Substitutions in an antibody Fv against a YbaB/EbfC DNA-binding family protein

The target was a YbaB/EbfC DNA-binding family protein from Micromonosporaceae.

Target sequence: MWSDEAALDAAARRLDDWEAGFADRAQRARSLAARMRKLTGTAQSPDRSITATVDSSGRLLDLRLDESTRQHSAAQTARQVLATTRAAHADLLRQVTDATRDTLGDDPAGQAVIDAYRPGPGGTGA

Starting Fv, numbered sequentially along each chain: VH: QVQLQQSGTELVMPGASVKMSCKASGYTFTSRVMHWVKQRPGQGLEWIGSILPKNGRTSHNEKFKGKATLTVDESSSTAYMQLSSLTSEDSAVYFCSRFSSGGSAMDYWGQGTSVTVSS VL: DIVLTQSPAILSVSPGERVSFSCRASQNILGNLHWYQQRTNESPRLIIKYASTSFSGIPSRFSGSGSGTDFTLSINSVESEDIADYYCQQAVVLPLTFGGGTKLELK

Structure prediction before any mutation:
Amino acid sequence: MWSDEAALDAAARRLDDWEAGFADRAQRARSLAARMRKLTGTAQSPDRSITATVDSSGRLLDLRLDESTRQHSAAQTARQVLATTRAAHADLLRQVTDATRDTLGDDPAGQAVIDAYRPGPGGTGA
Amino acid sequence: QVQLQQSGTELVMPGASVKMSCKASGYTFTSRVMHWVKQRPGQGLEWIGSILPKNGRTSHNEKFKGKATLTVDESSSTAYMQLSSLTSEDSAVYFCSRFSSGGSAMDYWGQGTSVTVSS
Amino acid sequence: DIVLTQSPAILSVSPGERVSFSCRASQNILGNLHWYQQRTNESPRLIIKYASTSFSGIPSRFSGSGSGTDFTLSINSVESEDIADYYCQQAVVLPLTFGGGTKLELK
Repeated sequence: MWSDEAALDAAARRLDDWEAGFADRAQRARSLAARMRKLTGTAQSPDRSITATVDSSGRLLDLRLDESTRQHSAAQTARQVLATTRAAHADLLRQVTDATRDTLGDDPAGQAVIDAYRPGPGGTGA
Repeated sequence: QVQLQQSGTELVMPGASVKMSCKASGYTFTSRVMHWVKQRPGQGLEWIGSILPKNGRTSHNEKFKGKATLTVDESSSTAYMQLSSLTSEDSAVYFCSRFSSGGSAMDYWGQGTSVTVSS
Repeated sequence: DIVLTQSPAILSVSPGERVSFSCRASQNILGNLHWYQQRTNESPRLIIKYASTSFSGIPSRFSGSGSGTDFTLSINSVESEDIADYYCQQAVVLPLTFGGGTKLELK
């Protein structure tokens, strides 16, 4: 029965921490939202002839093609642009994941944020 | 089994007060925040306030400060809400609910207490 | 206060259809959004917590998605037992707030 007393003490302290952390969670949400609006994802093709940048909503913000792309067919260049853009989205996801974990730690709300940036069926960018 | 059992239907006069109960069983009563939620007939859900059973701390929706008083009795694992100065606006079903462990979802709800304010 | 706006107010569907419920928050709440089902004359019942995590015992046809300000609850094949009101709720800023609800009904 003293183990029950210790569990009750831990539970009570945890509830007090939750109450105090309520304002902290709100501040973390505001801070993460502000940080995420500023993120961009960027990537280069393996030969560095193509650089793609996506904004925080996942839209293509910038695309740079070097003159060296003239050595490839239009179809090859198009494939490289698509691959580089996917890599830029992966870079954005990595940054979102890092920012979310830095700000929220193990908070279960963080996984929904990360999942919203994950590609694939049913997944959508923010 | 977690259960929140609420007190029965109340028919009261305008200007009176009513005190309803929410008895918890199947979990450690002091381990979870208890909430009170109002639902007027045919309408949505409105949070009234919350209480931390271990220390009696409360948090209220500003709309219900002065209207609702939240208390607990640890020995009976029962939360109480008293509504004062009743008007027809207070006619509603009132639910108690608790937060999930380590979270903020309301995972179990009482069956509701209906309050009707009539002249 | 964080306002949660649910749309539409009423969804009319036939059994077996896919349906989606929208909840939009007035401020970024990250993944701090919970969904409840309330059948006529019953208490609310938690179905999705933290935007996308199914609560224990909830049929797999229910799913949730979204973060930030835009959230979606989906039922991939509506059954007659799903006829209810659906509410979203946030718990990141006091006061705790619910959306106005969406009523799901059969055509």

All structures and binding changes described here were computed predictions, and none was measured.

1. The first variant carried VL S52->N in CDR-L2, where the serine only grazed target A112 and D115. It was predicted to bind better and became the parent sequence. The asparagine rested against A112 and hydrogen-bonded to D115, probably because its longer side chain brought a donor within reach of the carboxylate.

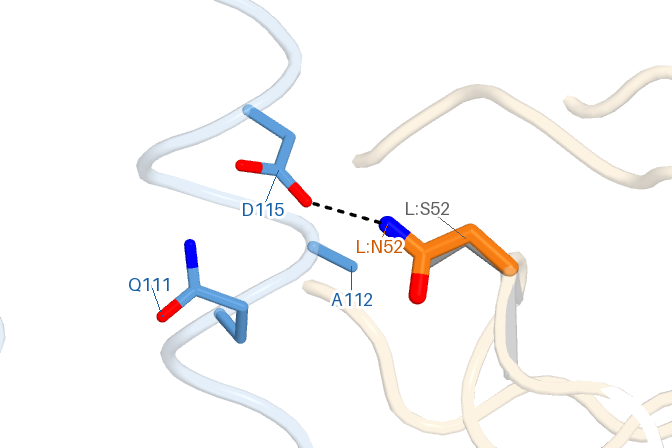
VL S52->N near target Q111, A112 and D115, with the old binder laid onto the new pose and the old side chain in gray, the new one in orange and target residues in blue. Dashes in these pictures mark polar contacts in a single prediction; the discussion ignores those that don't recur across predictions.

2. VL A91->F put a ring in CDR-L3, at an alanine that made a backbone hydrogen bond to target R25. The calculation strongly disfavored it, and the parent sequence was kept. The complex could not be modelled reliably, leaving no contacts to interpret. The ring may have been hard to accommodate in this background.

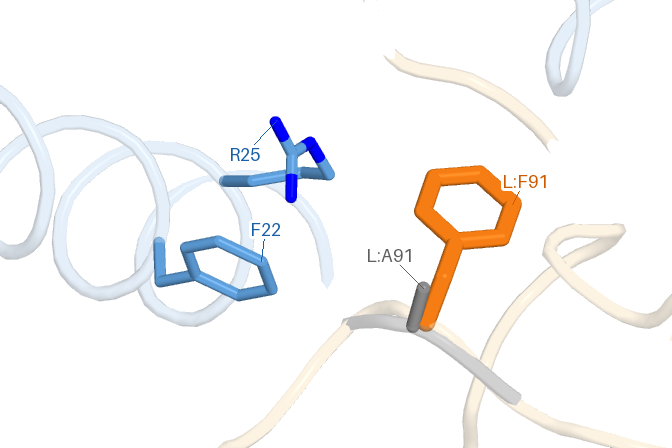
VL A91->F near target F22 and R25, with the variant laid onto the earlier design's pose.

3. VL G31->V added a branched side chain in CDR-L1, where the glycine lightly touched target A109, A112 and V113. The variant was predicted to bind far worse and was dropped. No dependable binding mode emerged. The loop may have passed too close to the target helix to admit a valine.

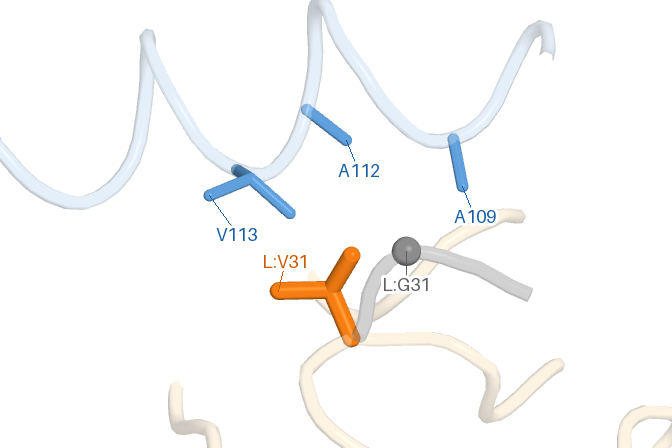
VL G31->V with target A109, A112 and V113.

4. VL G31->H placed a polar ring at the same glycine, beside the same target residues. This was predicted to impair binding severely, so the glycine stayed. Again the placement of the Fv was uncertain. Such different side chains faring alike suggested a lack of room, or a backbone conformation that needed glycine.

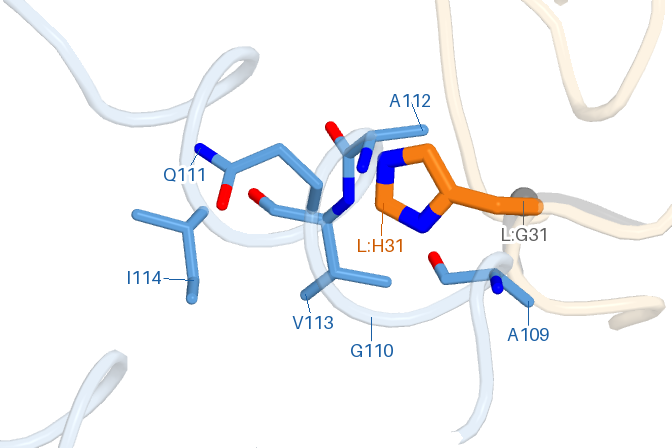
VL G31->H with target A109 through I114, the variant laid onto the earlier design's pose.

5. In CDR-H2, VH S59->L replaced a serine that lay against target W18 and hydrogen-bonded to E19. The substitution was predicted to be beneficial and was carried forward. The leucine contacted W18, E19 and F22, and covering these aromatics plausibly outweighed the lost hydrogen bond. Elsewhere, VH K54 gained a salt bridge to target D16 and VL G31 a main-chain hydrogen bond to target A109, while VL N52 lost its packing against target A112.

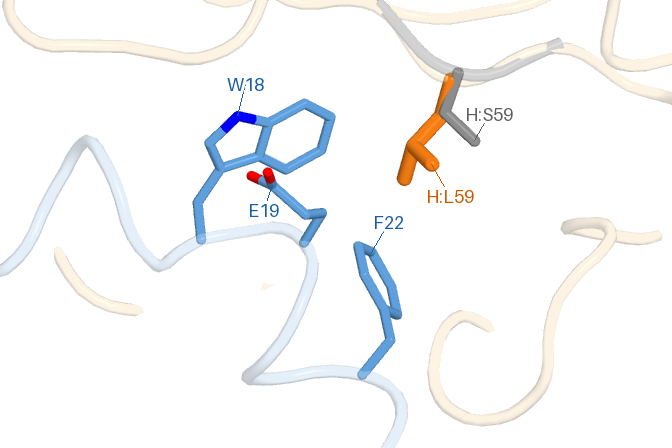
VH S59->L with target W18, E19 and F22, the old binder laid onto the new pose.

6. VL N32->W enlarged a CDR-L1 residue that had only brushed target A109. It was expected to enhance affinity and joined the parent sequence. The indole spread across target R25, D107 and A109, apparently filling space the asparagine had left open; a broad aromatic face suits an arginine neighbor. The VH G103 backbone also gained a hydrogen bond to R25, although the bond between VL G31 and A109 disappeared.

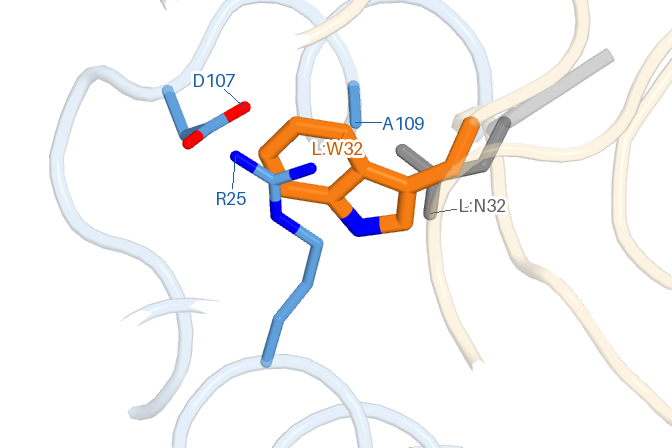
VL N32->W with target R25, D107 and A109.

7. This variant combined VH L52->D in CDR-H2 with VL A91->F. The leucine had leaned on target L15 and W18, and the alanine still had its backbone hydrogen bond to target R25. The pair was predicted to improve binding, and both were retained. The pose shifted. VH D52 contacted target R14 and L15, forming a salt bridge with the former and a hydrogen bond to the backbone of the latter. VL F91 kept the R25 bond and nestled against target F22 and R25.

The rest of VH resettled too. VH R32 paired with target D9 but approached the like charge of R13, and VH V33 moved from target W18 to R14. VH K54 left target A12, and VH N55 lost its bond to target D16. Neither substitution could be credited alone. The phenylalanine disfavored in variant 2 was now accommodated, perhaps through the shifted pose or the substitutions adopted in between.

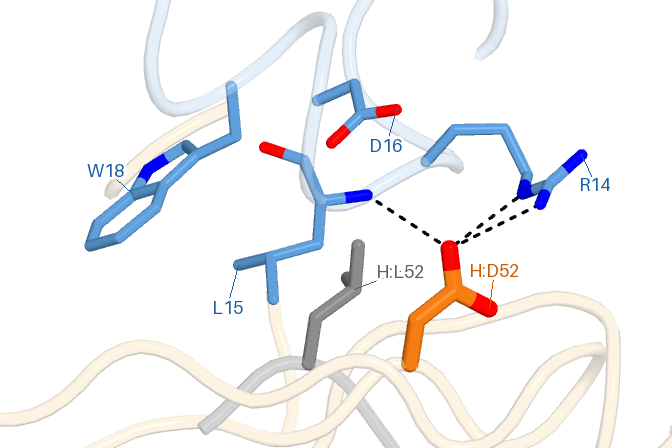
VH L52->D with target R14, L15, D16 and W18.

8. VH F99->I exchanged a CDR-H3 ring lying against target W18 for a branched aliphatic chain. It was predicted to be neutral and was not adopted. The isoleucine still touched W18 and also reached target R13. VH V33 gained a main-chain hydrogen bond to R13, while VL K49 lost its salt bridge to target E5. Nonpolar contact with W18 seemed sufficient here, with or without a ring.

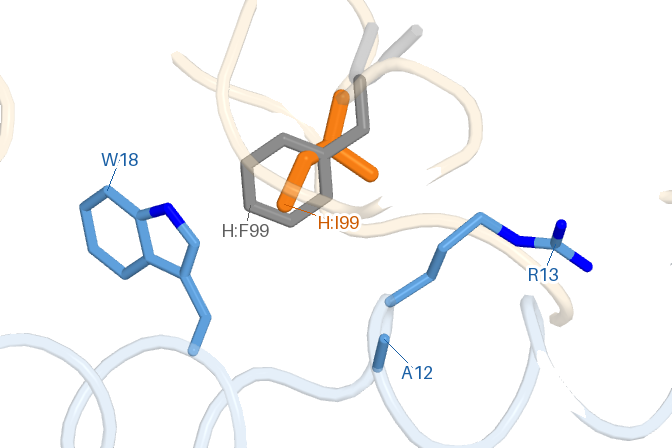
VH F99->I with target A12, R13 and W18.

9. VL Y50->R introduced a charge in CDR-L2, where the tyrosine covered target L8, P108 and A109. The variant was predicted to bind worse and was set aside. The arginine formed a salt bridge with target E5 and still touched P108, but gave up L8 and A109, and VL W32 lost contact with target A29. The ion pair probably did not repay the loss of a flat ring on this nonpolar patch.

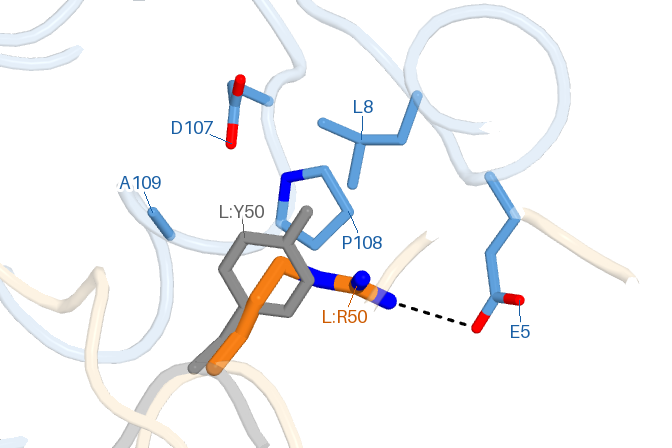
VL Y50->R with target E5, L8, D107, P108 and A109.

10. VL G31->Q tried a flexible polar chain at the glycine, which still skimmed target A109, A112 and V113. It was expected to reduce affinity sharply, and the parent sequence stood. The glutamine lay against A112 and V113, and VL N52 gained a hydrogen bond to the A112 backbone. However, VH K54 lost its packing with target R14, VL W32 its contact with target R28, and VL K49 its salt bridge to target E5. As with valine and histidine, a side chain here likely disturbed a close fit.

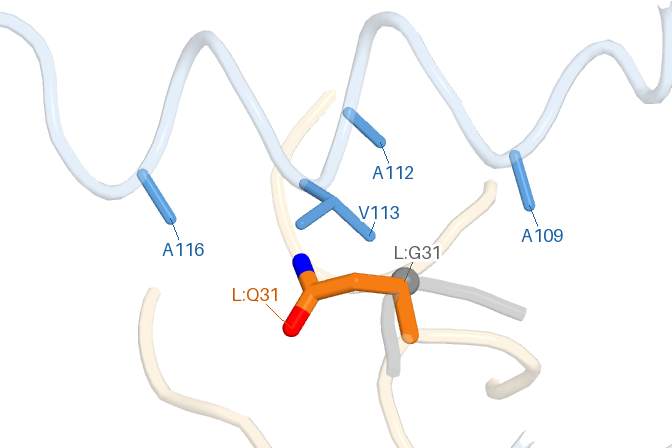
VL G31->Q with target A109, A112, V113 and A116.

11. VL V92->I added a methylene to a CDR-L3 valine resting on target R25 and A26. The calculation disfavored it, so the valine remained. The isoleucine touched the same residues, and local contacts did not explain the result. Farther away, VH R32 moved off target D9 and R13, and VH D52 lost its packing against target R14, hinting that the extra bulk had nudged the Fv.

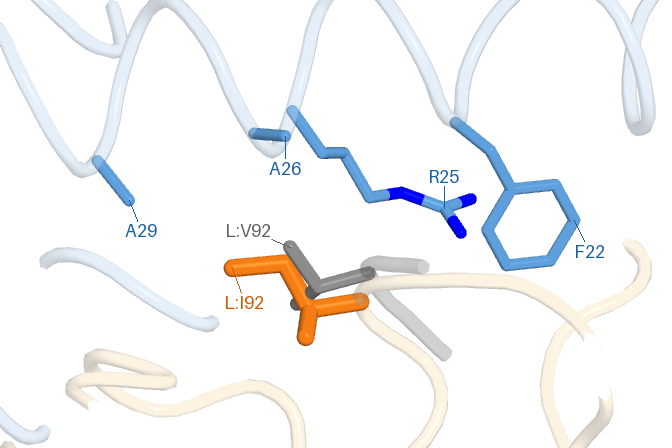
VL V92->I with target F22, R25, A26 and A29.

12. VL F91->L removed the ring that sat against target F22 and R25. Predicted binding was essentially unchanged, and the phenylalanine was kept. The leucine preserved the backbone hydrogen bond to R25 but neither packing contact. This suggested that the ring contributed little, though it did not establish what had driven variant 7.

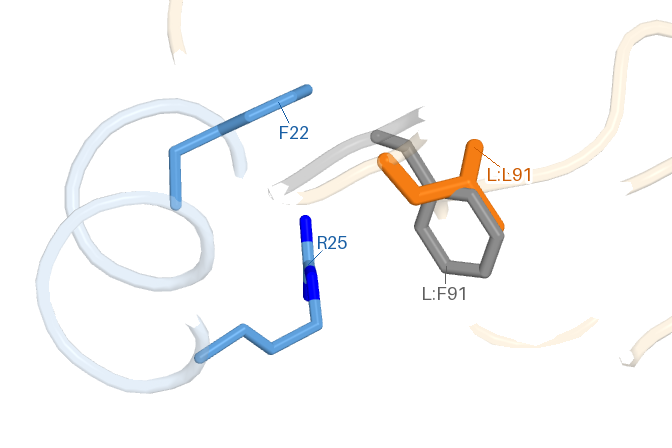
VL F91->L with target F22 and R25.

13. VH R32->Y replaced the CDR-H1 arginine that paired with target D9 and lay close to the positive R13. The substitution was predicted to be neutral and was not carried forward. The tyrosine contacted target A12 and R13 and hydrogen-bonded to R13. VH V33 gained a main-chain bond to A12, while VH D52 lost its packing against target R14. New contacts and relief of repulsion may have offset the lost salt bridge.

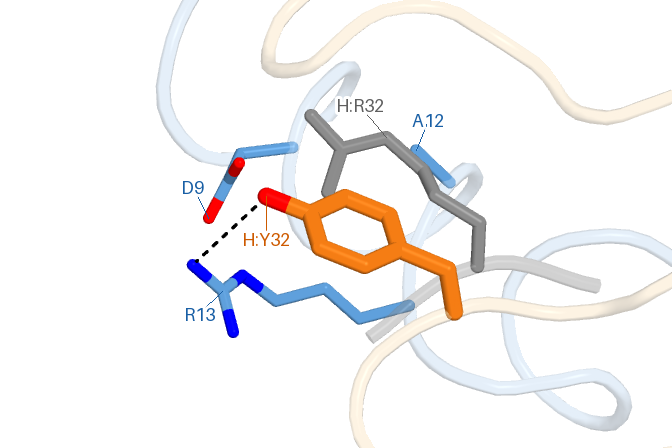
VH R32->Y with target D9, A12 and R13.

14. VH R32->H put a smaller ring in place of the same arginine, next to target D9 and R13. It was predicted to bind about as well as the parent sequence, which was retained. The histidine touched and hydrogen-bonded to R13, and the VH S101 backbone picked up a bond to D9. As with tyrosine, gains and losses appeared to balance.

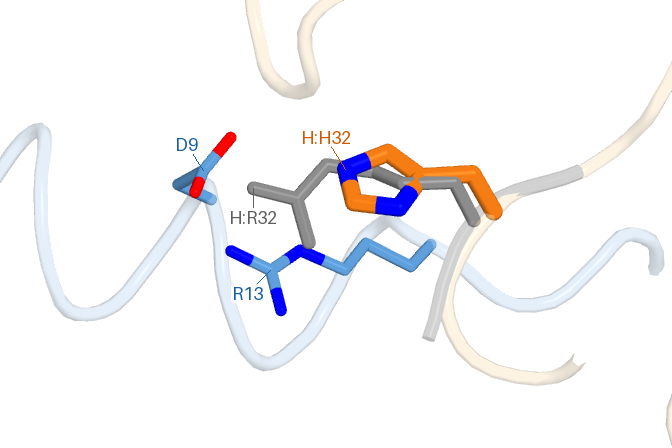
VH R32->H with target D9 and R13.

The best design was variant 7, carrying VH L52->D and S59->L with VL N32->W, S52->N and A91->F. It was predicted to bind far better than the starting Fv, with a confidently modelled interface.

Final sequence: VH: QVQLQQSGTELVMPGASVKMSCKASGYTFTSRVMHWVKQRPGQGLEWIGSIDPKNGRTLHNEKFKGKATLTVDESSSTAYMQLSSLTSEDSAVYFCSRFSSGGSAMDYWGQGTSVTVSS VL: DIVLTQSPAILSVSPGERVSFSCRASQNILGWLHWYQQRTNESPRLIIKYANTSFSGIPSRFSGSGSGTDFTLSINSVESEDIADYYCQQFVVLPLTFGGGTKLELK

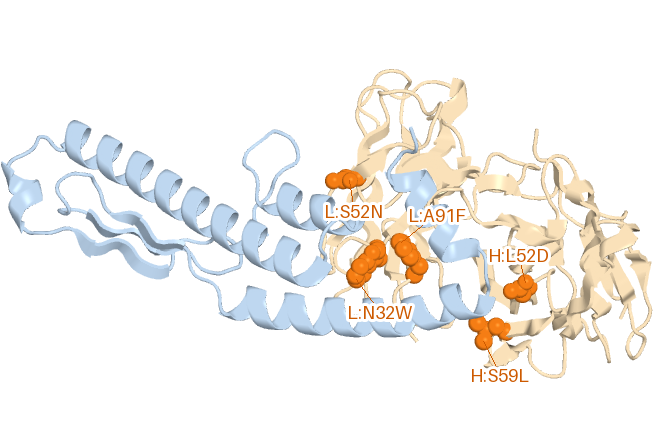
The whole final complex, with the target in pale blue, the binder in pale orange and side chains that differ from the start as orange spheres.

For this target, the predictions favored nonpolar cover over the helical face bearing L15, W18 and F22, supplied by VH L59 and F99 and VL L94 and L96. They also favored broad aromatics at VL 32, between target R25 and the D107 to A109 segment, and at VL 50, over target L8, P108 and A109. VL L30, never varied, bridged target A29, L32, L104 and V113. Around these patches, the preferred polar partners were VL N52 for target D115 and, tested only alongside VL F91, VH D52 for target R14.

VH 32 tolerated arginine, tyrosine or histidine, VH 99 tolerated isoleucine, and VL 91 accepted phenylalanine or leucine in the later background. The predictions argued against replacing the glycine at VL 31, enlarging the valine at VL 92, or trading the ring at VL 50 for a salt bridge.